Student: The target is a BMERB domain-containing protein from Strongyloidea.

Target sequence: MQNKINRIHEELSNCLSTLEKGIEDYEKKKIAQLNEICVLSAQISELTDRVEKARLRENELAERIARWVEYLKEQKEKMLSRDSRLCATGTLSAAISEDIEYNINMLMEMRQRVDAKLAETKSRKREHKACYLELIKPSKNINAVL

Starting binder: SSDDSEEELEEALEEDLAEFHRRHTRVNQRFHRAVRDAGDDLEELEEAGEDLIEELQEVKDDALDRIDRRLARAAADDDDDD

The two are predicted to dock like this:
Amino acid sequence: MQNKINRIHEELSNCLSTLEKGIEDYEKKKIAQLNEICVLSAQISELTDRVEKARLRENELAERIARWVEYLKEQKEKMLSRDSRLCATGTLSAAISEDIEYNINMLMEMRQRVDAKLAETKSRKREHKACYLELIKPSKNINAVL
Amino acid sequence: SSDDSEEELEEALEEDLAEFHRRHTRVNQRFHRAVRDAGDDLEELEEAGEDLIEELQEVKDDALDRIDRRLARAAADDDDDD
């Protein structure tokens, strides 16, 4: 009688200890998962900020190129106006005007390279946003347990 | 004598414009090489554009300054000949 009672008590104690260890292990894994999500979220936020800074820099350069194009157009007009007053060398003014137009075309090519970079940067920004939304998706986490 | 002075001024101005064009062409050649060498490097492209504008401003300012000085001297000489 007493030996059966002692054996049952020992088995219940072992079961409780096993359950307590299981609960502790589950809580440790849950805390580790939450920490990993926080780290990844911070990394995505930092990368998103760097991509936004790149986008602003690329837009700034595109605006500088536009101002350089306008400056060259103004210089071309001033040169043609001054040539008509000097009246001596229409052929030389035409050559200078062609050189300025070629510089404008080269600046427009630079603009196309900047616009291509901007399109890549916008694509990366969309990718980072998609990664963040997938990271916080509730179906992967708590809803599946509850 | 006044005809000779006007012809000399016109020849000097034509040479000033020809020198302006030669300097402008050298600036263009440096710019084209810099853009080609930069490829897609935005910092190198920006530097190439900055150098272009700075060099063209210098070439233009030097040419206008020389032309304006020639015209001012020609005007002063006409006043003194009376």
């Amino acid at each position: 009688m007493q030996n059966k009672i002692n054996r049952i008590h020992e088995e219940l104690s072992n079961c409780l200890s096993t359950l307590e260890k299981g609960i502790e292990d589950y809580e440790k894994k849950k805390i580790a998962q939450l920490n990993e999500i926080c780290v990844l979220s911070a990394q995505i936020s930092e990368l998103t900020d760097r991509v936004e800074k790149a986008r602003l820099r690329e837009n700034e350069l595109a605006e500088r190129i536009a101002r350089w194009v306008e400056y060259l157009k103004e210089q071309k007009e001033k040169m043609l106006s001054r040539d008509s007053r000097l009246c001596a060398t229409g052929t030389l003014s035409a050559a200078i005007s062609e050189d300025i137009e070629y510089n404008i075309n080269m600046l427009m090519e630079m603009r196309q390279r900047v616009d291509a970079k901007l399109a890549e940067t916008k694509s990366r920004k969309r990718e980072h946003k998609a990664c963040y939304l997938e990271l916080i998706k509730p179906s992967k986490n708590i809803n599946a347990v509850l | 004598s006044s005809d000779d002075s006007e012809e000399e001024l016109e020849e000097a101005l034509e040479e000033d414009l020809a020198e302006f064009h030669r300097r402008h062409t050298r600036v263009n050649q440096r710019f084209h090489r810099a853009v080609r060498d930069a490829g897609d490097d935005l910092e190198e492209l920006e530097e190439a554009g900055e150098d272009l504008i700075e060099e063209l401003q210098e070439v233009k300012d030097d040419a206008l300054d020389r032309i304006d000085r020639r015209l001012a001297r020609a005007a002063a000489d006409d006043d003194d000949d009376d």

Every structure here is modeled, and every statement about binding is a prediction from those models rather than a measurement.

What happens when the binder takes the substitutions G49Y and I53E?

Tutor: The predicted effect is negative. In the binder's second helix, G49 just grazes target W68, while I53 rests against target W68, Y71 and L72. The mutant cannot be placed reliably. Tyrosine may crowd the interface, or glutamate may put a charge on a greasy patch. The starting binder remains the working design.

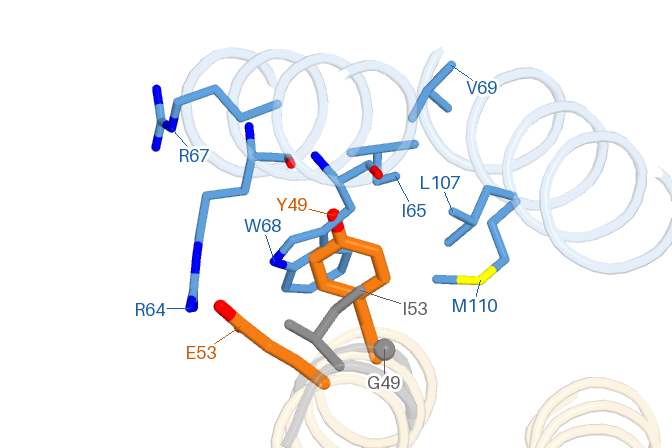
G49Y and I53E overlaid on the earlier pose, with old side chains gray, new ones orange, and target residues, including R64, W68 and L107, blue. The close-ups each come from a single predicted structure, whose polar contacts are dashed; a bond that most other predictions lack is treated as absent in the text.

Student: What about L17H with D68N?

Tutor: This mutant is predicted to bind far better. In the first helix, L17 touches target L92, whereas histidine hydrogen-bonds to the backbone of target R85 and lies against L86 and A88 in the same loop. In the second helix, D68 has no lasting contact, but asparagine hydrogen-bonds to target R85, which binder I67 now touches too. Holding this loop from both helices plausibly helps, though neither substitution can take sole credit. Both enter the working design.

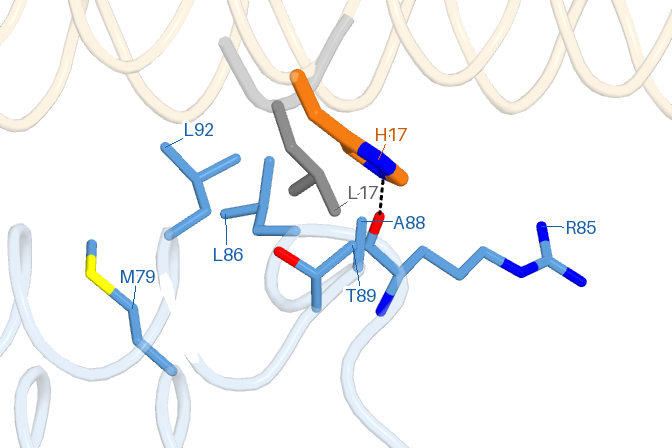
L17H beside target R85, L86, A88 and L92.

Student: How does T25S fare?

Tutor: It is expected to be a much weaker binder. T25, in the first helix, only brushes target D99, and serine makes no stable contact. Binder H17 loses its hold on the target loop, while other contacts appear, including a hydrogen bond from binder H24 to target D99. The local change does not explain so large a drop. The working design keeps T25.

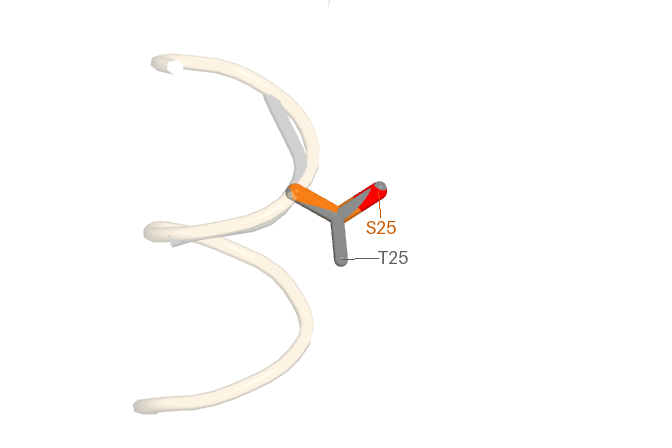
T25S, with the old binder overlaid on the new pose and no target residue near enough to draw.

Student: And L42A, A63R and L71F together?

Tutor: Their predicted effect is strongly negative, so none is kept. All lie in the second helix. L42 nestles among target E58, L61, V114 and K117, whereas alanine scarcely reaches L61. F71 gives up leucine's contact with target R85, and binder H17 also leaves the loop. Position 63 trades a faint touch on target L86 for a salt bridge to target D83. Lost packing probably outweighs that new charge pair.

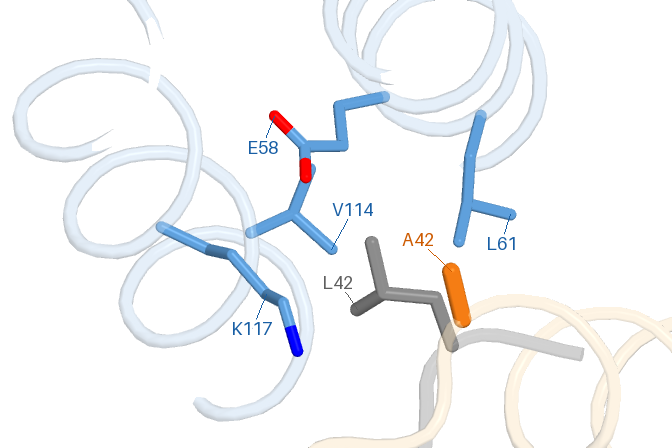
L42A among target E58, L61, V114 and K117.

Student: What does L52F do alone?

Tutor: The mutant is predicted to bind far worse. L52, in the second helix, sits against target N103, and with phenylalanine there is no trustworthy pose. A rigid aromatic ring may be too bulky for that space. Leucine stays.

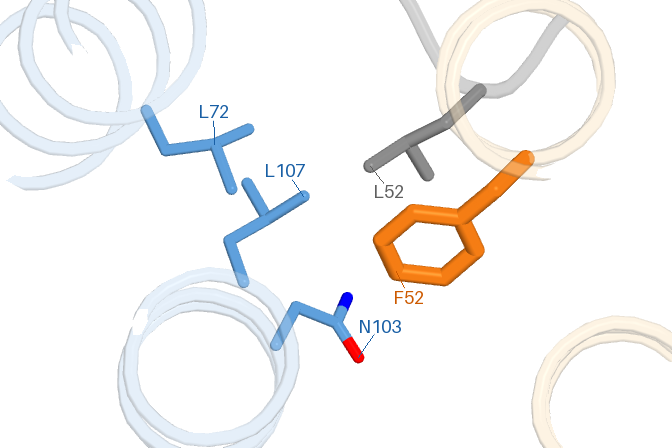
L52F near target L72, N103 and L107.

Student: How about L42G with G49L?

Tutor: A much weaker binder is expected, and the working design is unchanged. Glycine removes the side chain that meets target E58, L61, V114 and K117, and it tends to loosen helices. Leucine at 49 adds bulk where glycine lies close to target W68. Either could hurt, but the mutant's placement is too uncertain to show new contacts.

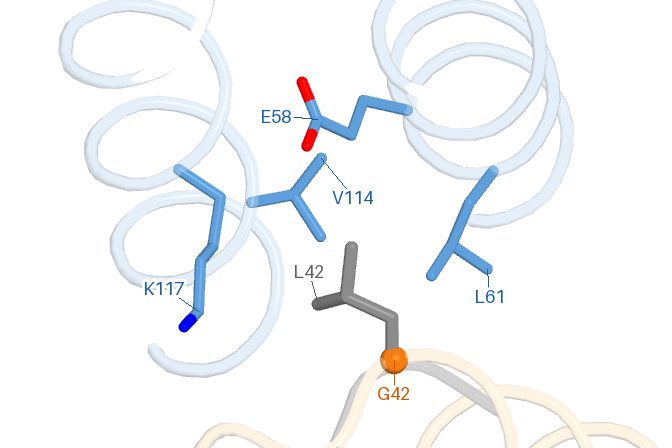
L42G overlaid on the earlier pose, with target E58, L61, V114 and K117.

Student: What comes of F20Y, H21F and E43D?

Tutor: The predicted effect is positive. In the first helix, F20 lies against target M79, L86 and I96. Tyrosine keeps I96, meets target L92 and hydrogen-bonds to target D99, which phenylalanine's side chain cannot do. H21 touches target L92, A95 and I96, yet F21 has no settled contact in this model. In the second helix, E43 hardly reaches target R57, while the shorter aspartate forms a salt bridge with it. The new polar links may account for the gain, but no substitution is isolated. All three are carried forward.

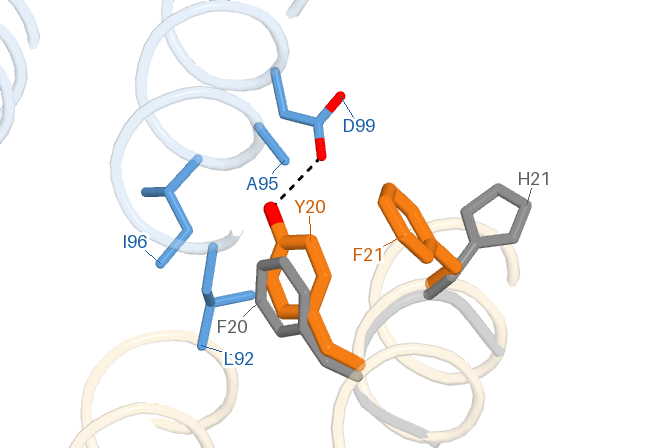
F20Y and H21F near target L92, A95, I96 and D99, with the old binder overlaid on the new pose.

Student: What is the prediction for N28S?

Tutor: It is expected to be a stronger binder. N28, in the first helix, leans on target Y102 and hydrogen-bonds to target N103. Serine bonds to both D99 and N103, a helical turn apart on the target, so its small hydroxyl side chain seems to fit between them. Binder H17 regains loop contacts lost in the previous mutant, and binder Y20 shifts from target D99 and L92 back to M79. S28 joins the working design.

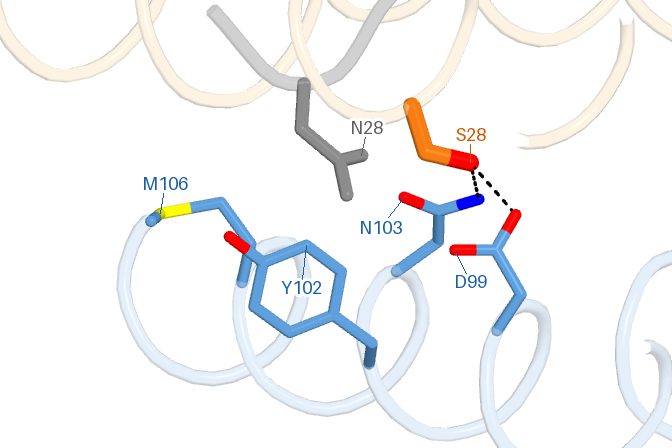
N28S with target D99, Y102, N103 and M106.

Student: And F21L, I53L and N68R?

Tutor: Predicted binding is about the same, so they are not adopted. F21 now rests on target L92, A95 and I96, and leucine covers the same hydrophobic patch. L53 keeps target W68 and Y71 but loses L72. R68 replaces a hydrogen bond to target R85 with a nearby like charge. That looks unfavorable, yet the combination shows no clear cost.

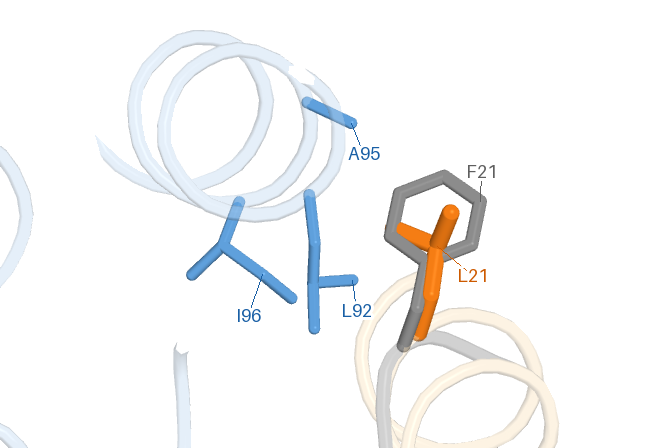
F21L against target L92, A95 and I96.

Student: What do Y20R, F21W and E46D give?

Tutor: The predicted effect is neutral. R20 keeps target I96 but loses tyrosine's contacts with target M79 and L86. W21 occupies the same patch as phenylalanine. In the second helix, D46 preserves glutamate's salt bridges to target R57 and R64, suggesting that charge matters more than length there. The working design stands.

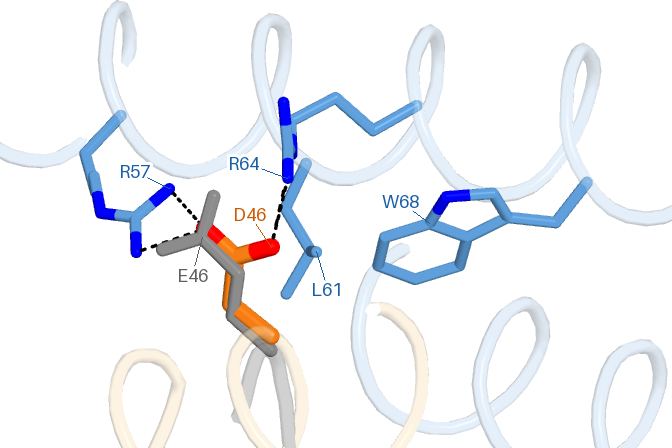
E46D with target R57, L61, R64 and W68.

Student: How does S28Y compare?

Tutor: It is predicted to bind much worse. Tyrosine touches and hydrogen-bonds to target Y102, but gives up serine's bonds to target D99 and N103. Binder H17 and Y20 also lose some loop contacts. The ring probably cannot fit where serine or asparagine does, so S28 is retained.

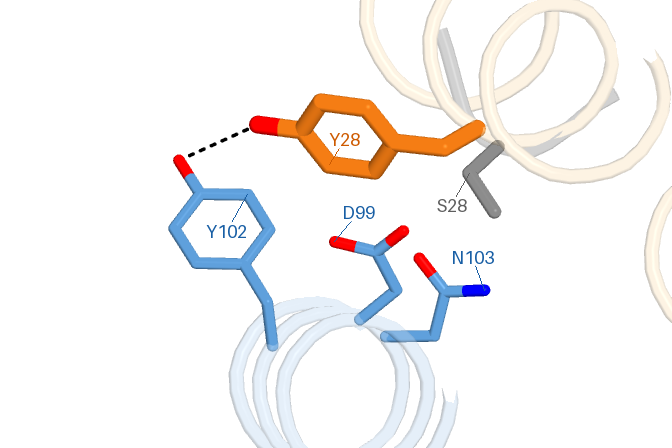
S28Y beside target D99, Y102 and N103.

Student: What about E50R with L52V?

Tutor: Little change in binding is expected, and neither is kept. In the second helix, E50 forms a salt bridge with target R64 and lies against target W68, while arginine retains only the W68 contact. The shorter V52 just skims target N103. This salt bridge appears dispensable, and a smaller aliphatic residue at 52 tolerable, at least in combination.

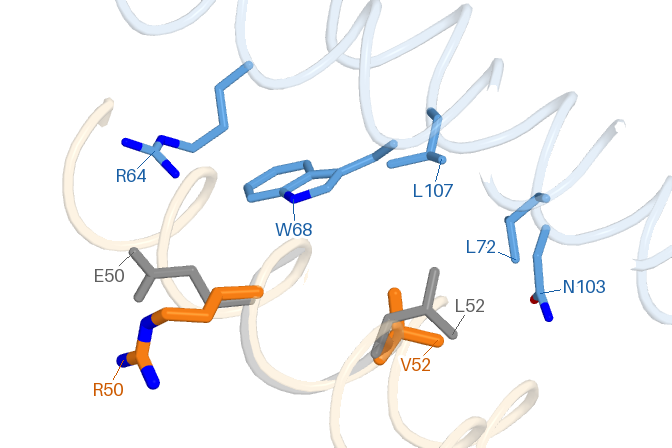
E50R and L52V near target R64, W68, L72 and N103.

Student: And Y20L with L52P?

Tutor: Here the predicted effect is strongly negative. L20 holds target I96 but loses M79 and L86, P52 no longer reaches target N103, and binder H17 trades its usual loop contacts for a hydrogen bond to target T89. Arginine at 20 sheds the same contacts in a neutral mutant, so proline, which disrupts helices, is the likelier cause. Both substitutions are left behind.

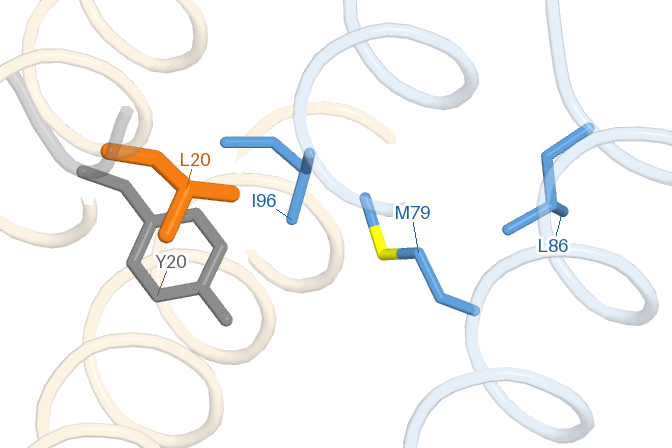
Y20L with target M79, L86 and I96.

Student: What happens with L52M, L64M and L71V?

Tutor: This mutant is predicted to bind about as well as the working design, which stays. Along the second helix, M52 moves from target N103 to the hydrophobic L72 and L107, M64 adds target R85 to its L86 contact, and V71 nearly loses target R85. Methionine's flexibility may let it fit where phenylalanine seems not to.

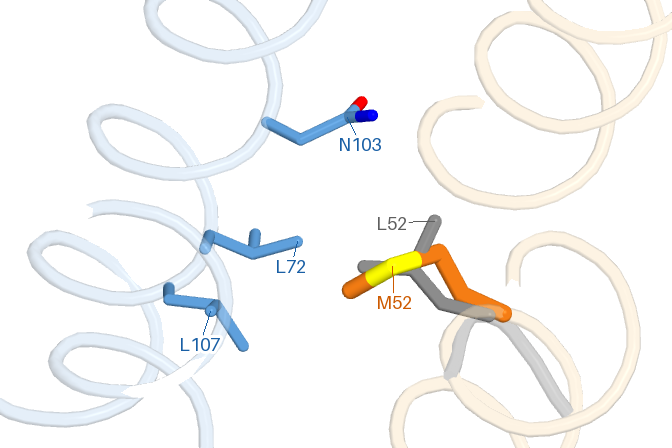
L52M among target L72, N103 and L107.

Student: How do H17L, Y20E and H32K turn out?

Tutor: The predicted effect is roughly nil, and they are not carried forward. L17 keeps target L92 but loses the loop. E20 exchanges packing against target M79 and L86 for a salt bridge to target R82. In the first helix, H32 bonds to the backbone of target Y102 and touches Y102, N103 and M106, whereas lysine only touches Y102. The new salt bridge may offset these losses, and H17's loop contacts appear not to be essential.

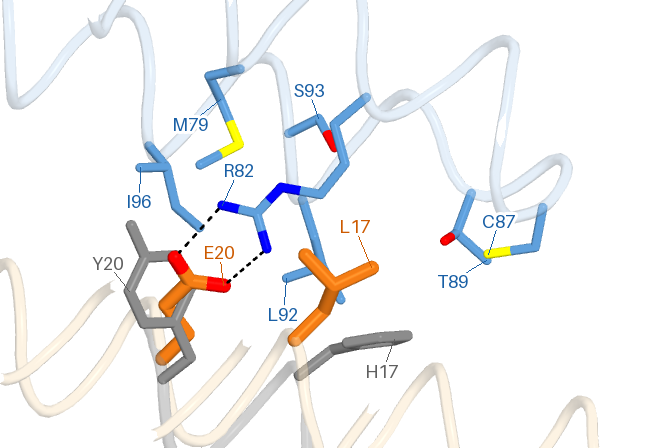
H17L and Y20E near target M79, R82, L92 and I96.

Student: And H17L and H32K with F31W?

Tutor: That combination is expected to be a far weaker binder. F31, in the first helix, fits against target N103, M106, L107 and M110, and the mutant has no dependable pose. The other two substitutions are tolerated in the previous mutant, so an oversized tryptophan is the main suspect, although Y20E is also absent here. The working design is unaltered.

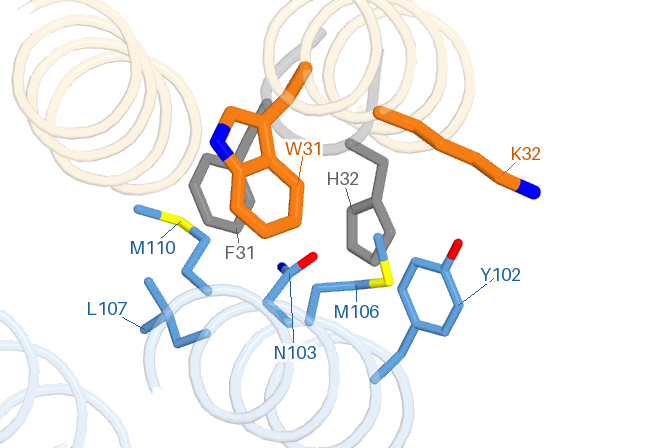
F31W and H32K with target Y102, N103, M106, L107 and M110.

Student: What does G39S do?

Tutor: Predicted binding barely moves. G39, in the loop between the binder's helices, hydrogen-bonds through its backbone to target R113. Serine does the same, presumably because that bond needs no side chain. Glycine stays.

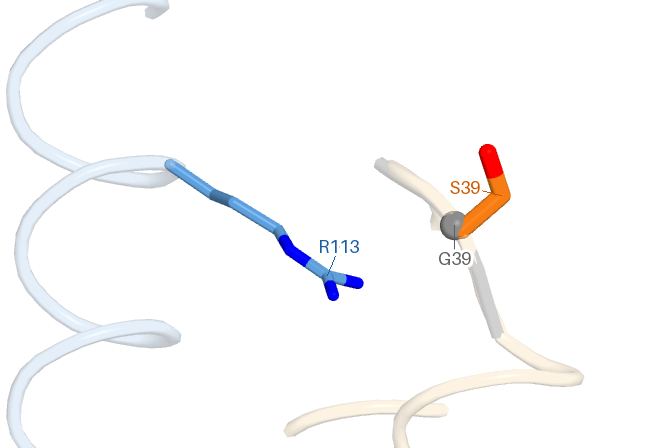
G39S beside target R113.

Student: Which design comes out best overall?

Tutor: The working design with L17H, F20Y, H21F, N28S, E43D and D68N. It is predicted to bind far better than the start, and its interface is modeled with confidence.

Final sequence: SSDDSEEELEEALEEDHAEYFRRHTRVSQRFHRAVRDAGDDLDELEEAGEDLIEELQEVKDDALDRINRRLARAAADDDDDD

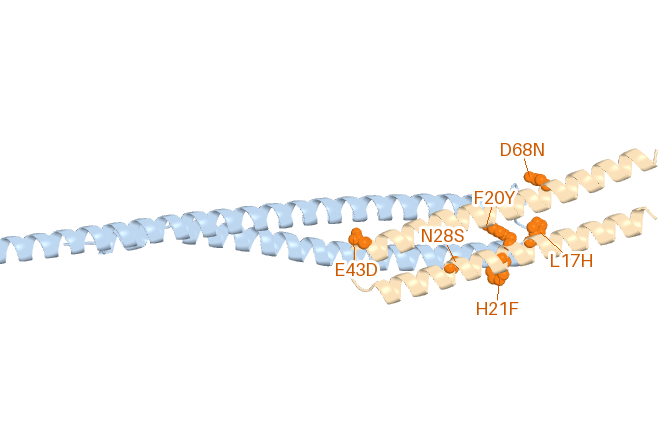
The whole final complex, with the target pale blue, the binder pale orange and side chains that differ from the start as orange spheres.

Student: So what does this target want from a binder?

Tutor: The predictions favor two helices with well-fitted hydrophobic side chains: binder F31 and V35 on target M106 and M110, binder L42 on target L61, and binder I53 on target W68 and Y71. Binder position 21 appears to accept phenylalanine, leucine or tryptophan against target L92, A95 and I96.

Around that core, they favor a small polar serine at 28 for target D99 and N103, and acidic residues at 43 and 46 for target R57 and R64. They also favor hydrogen bonds to the target's R85 loop from binder H17 and N68, though each can be replaced in some combinations.

They disfavor a large ring at 28 or 52, and serine at 25 for unclear reasons. With less certainty, because these substitutions come in groups, they also argue against shrinking 42, enlarging 49, tryptophan at 31, proline at 52 and a negative charge at 53.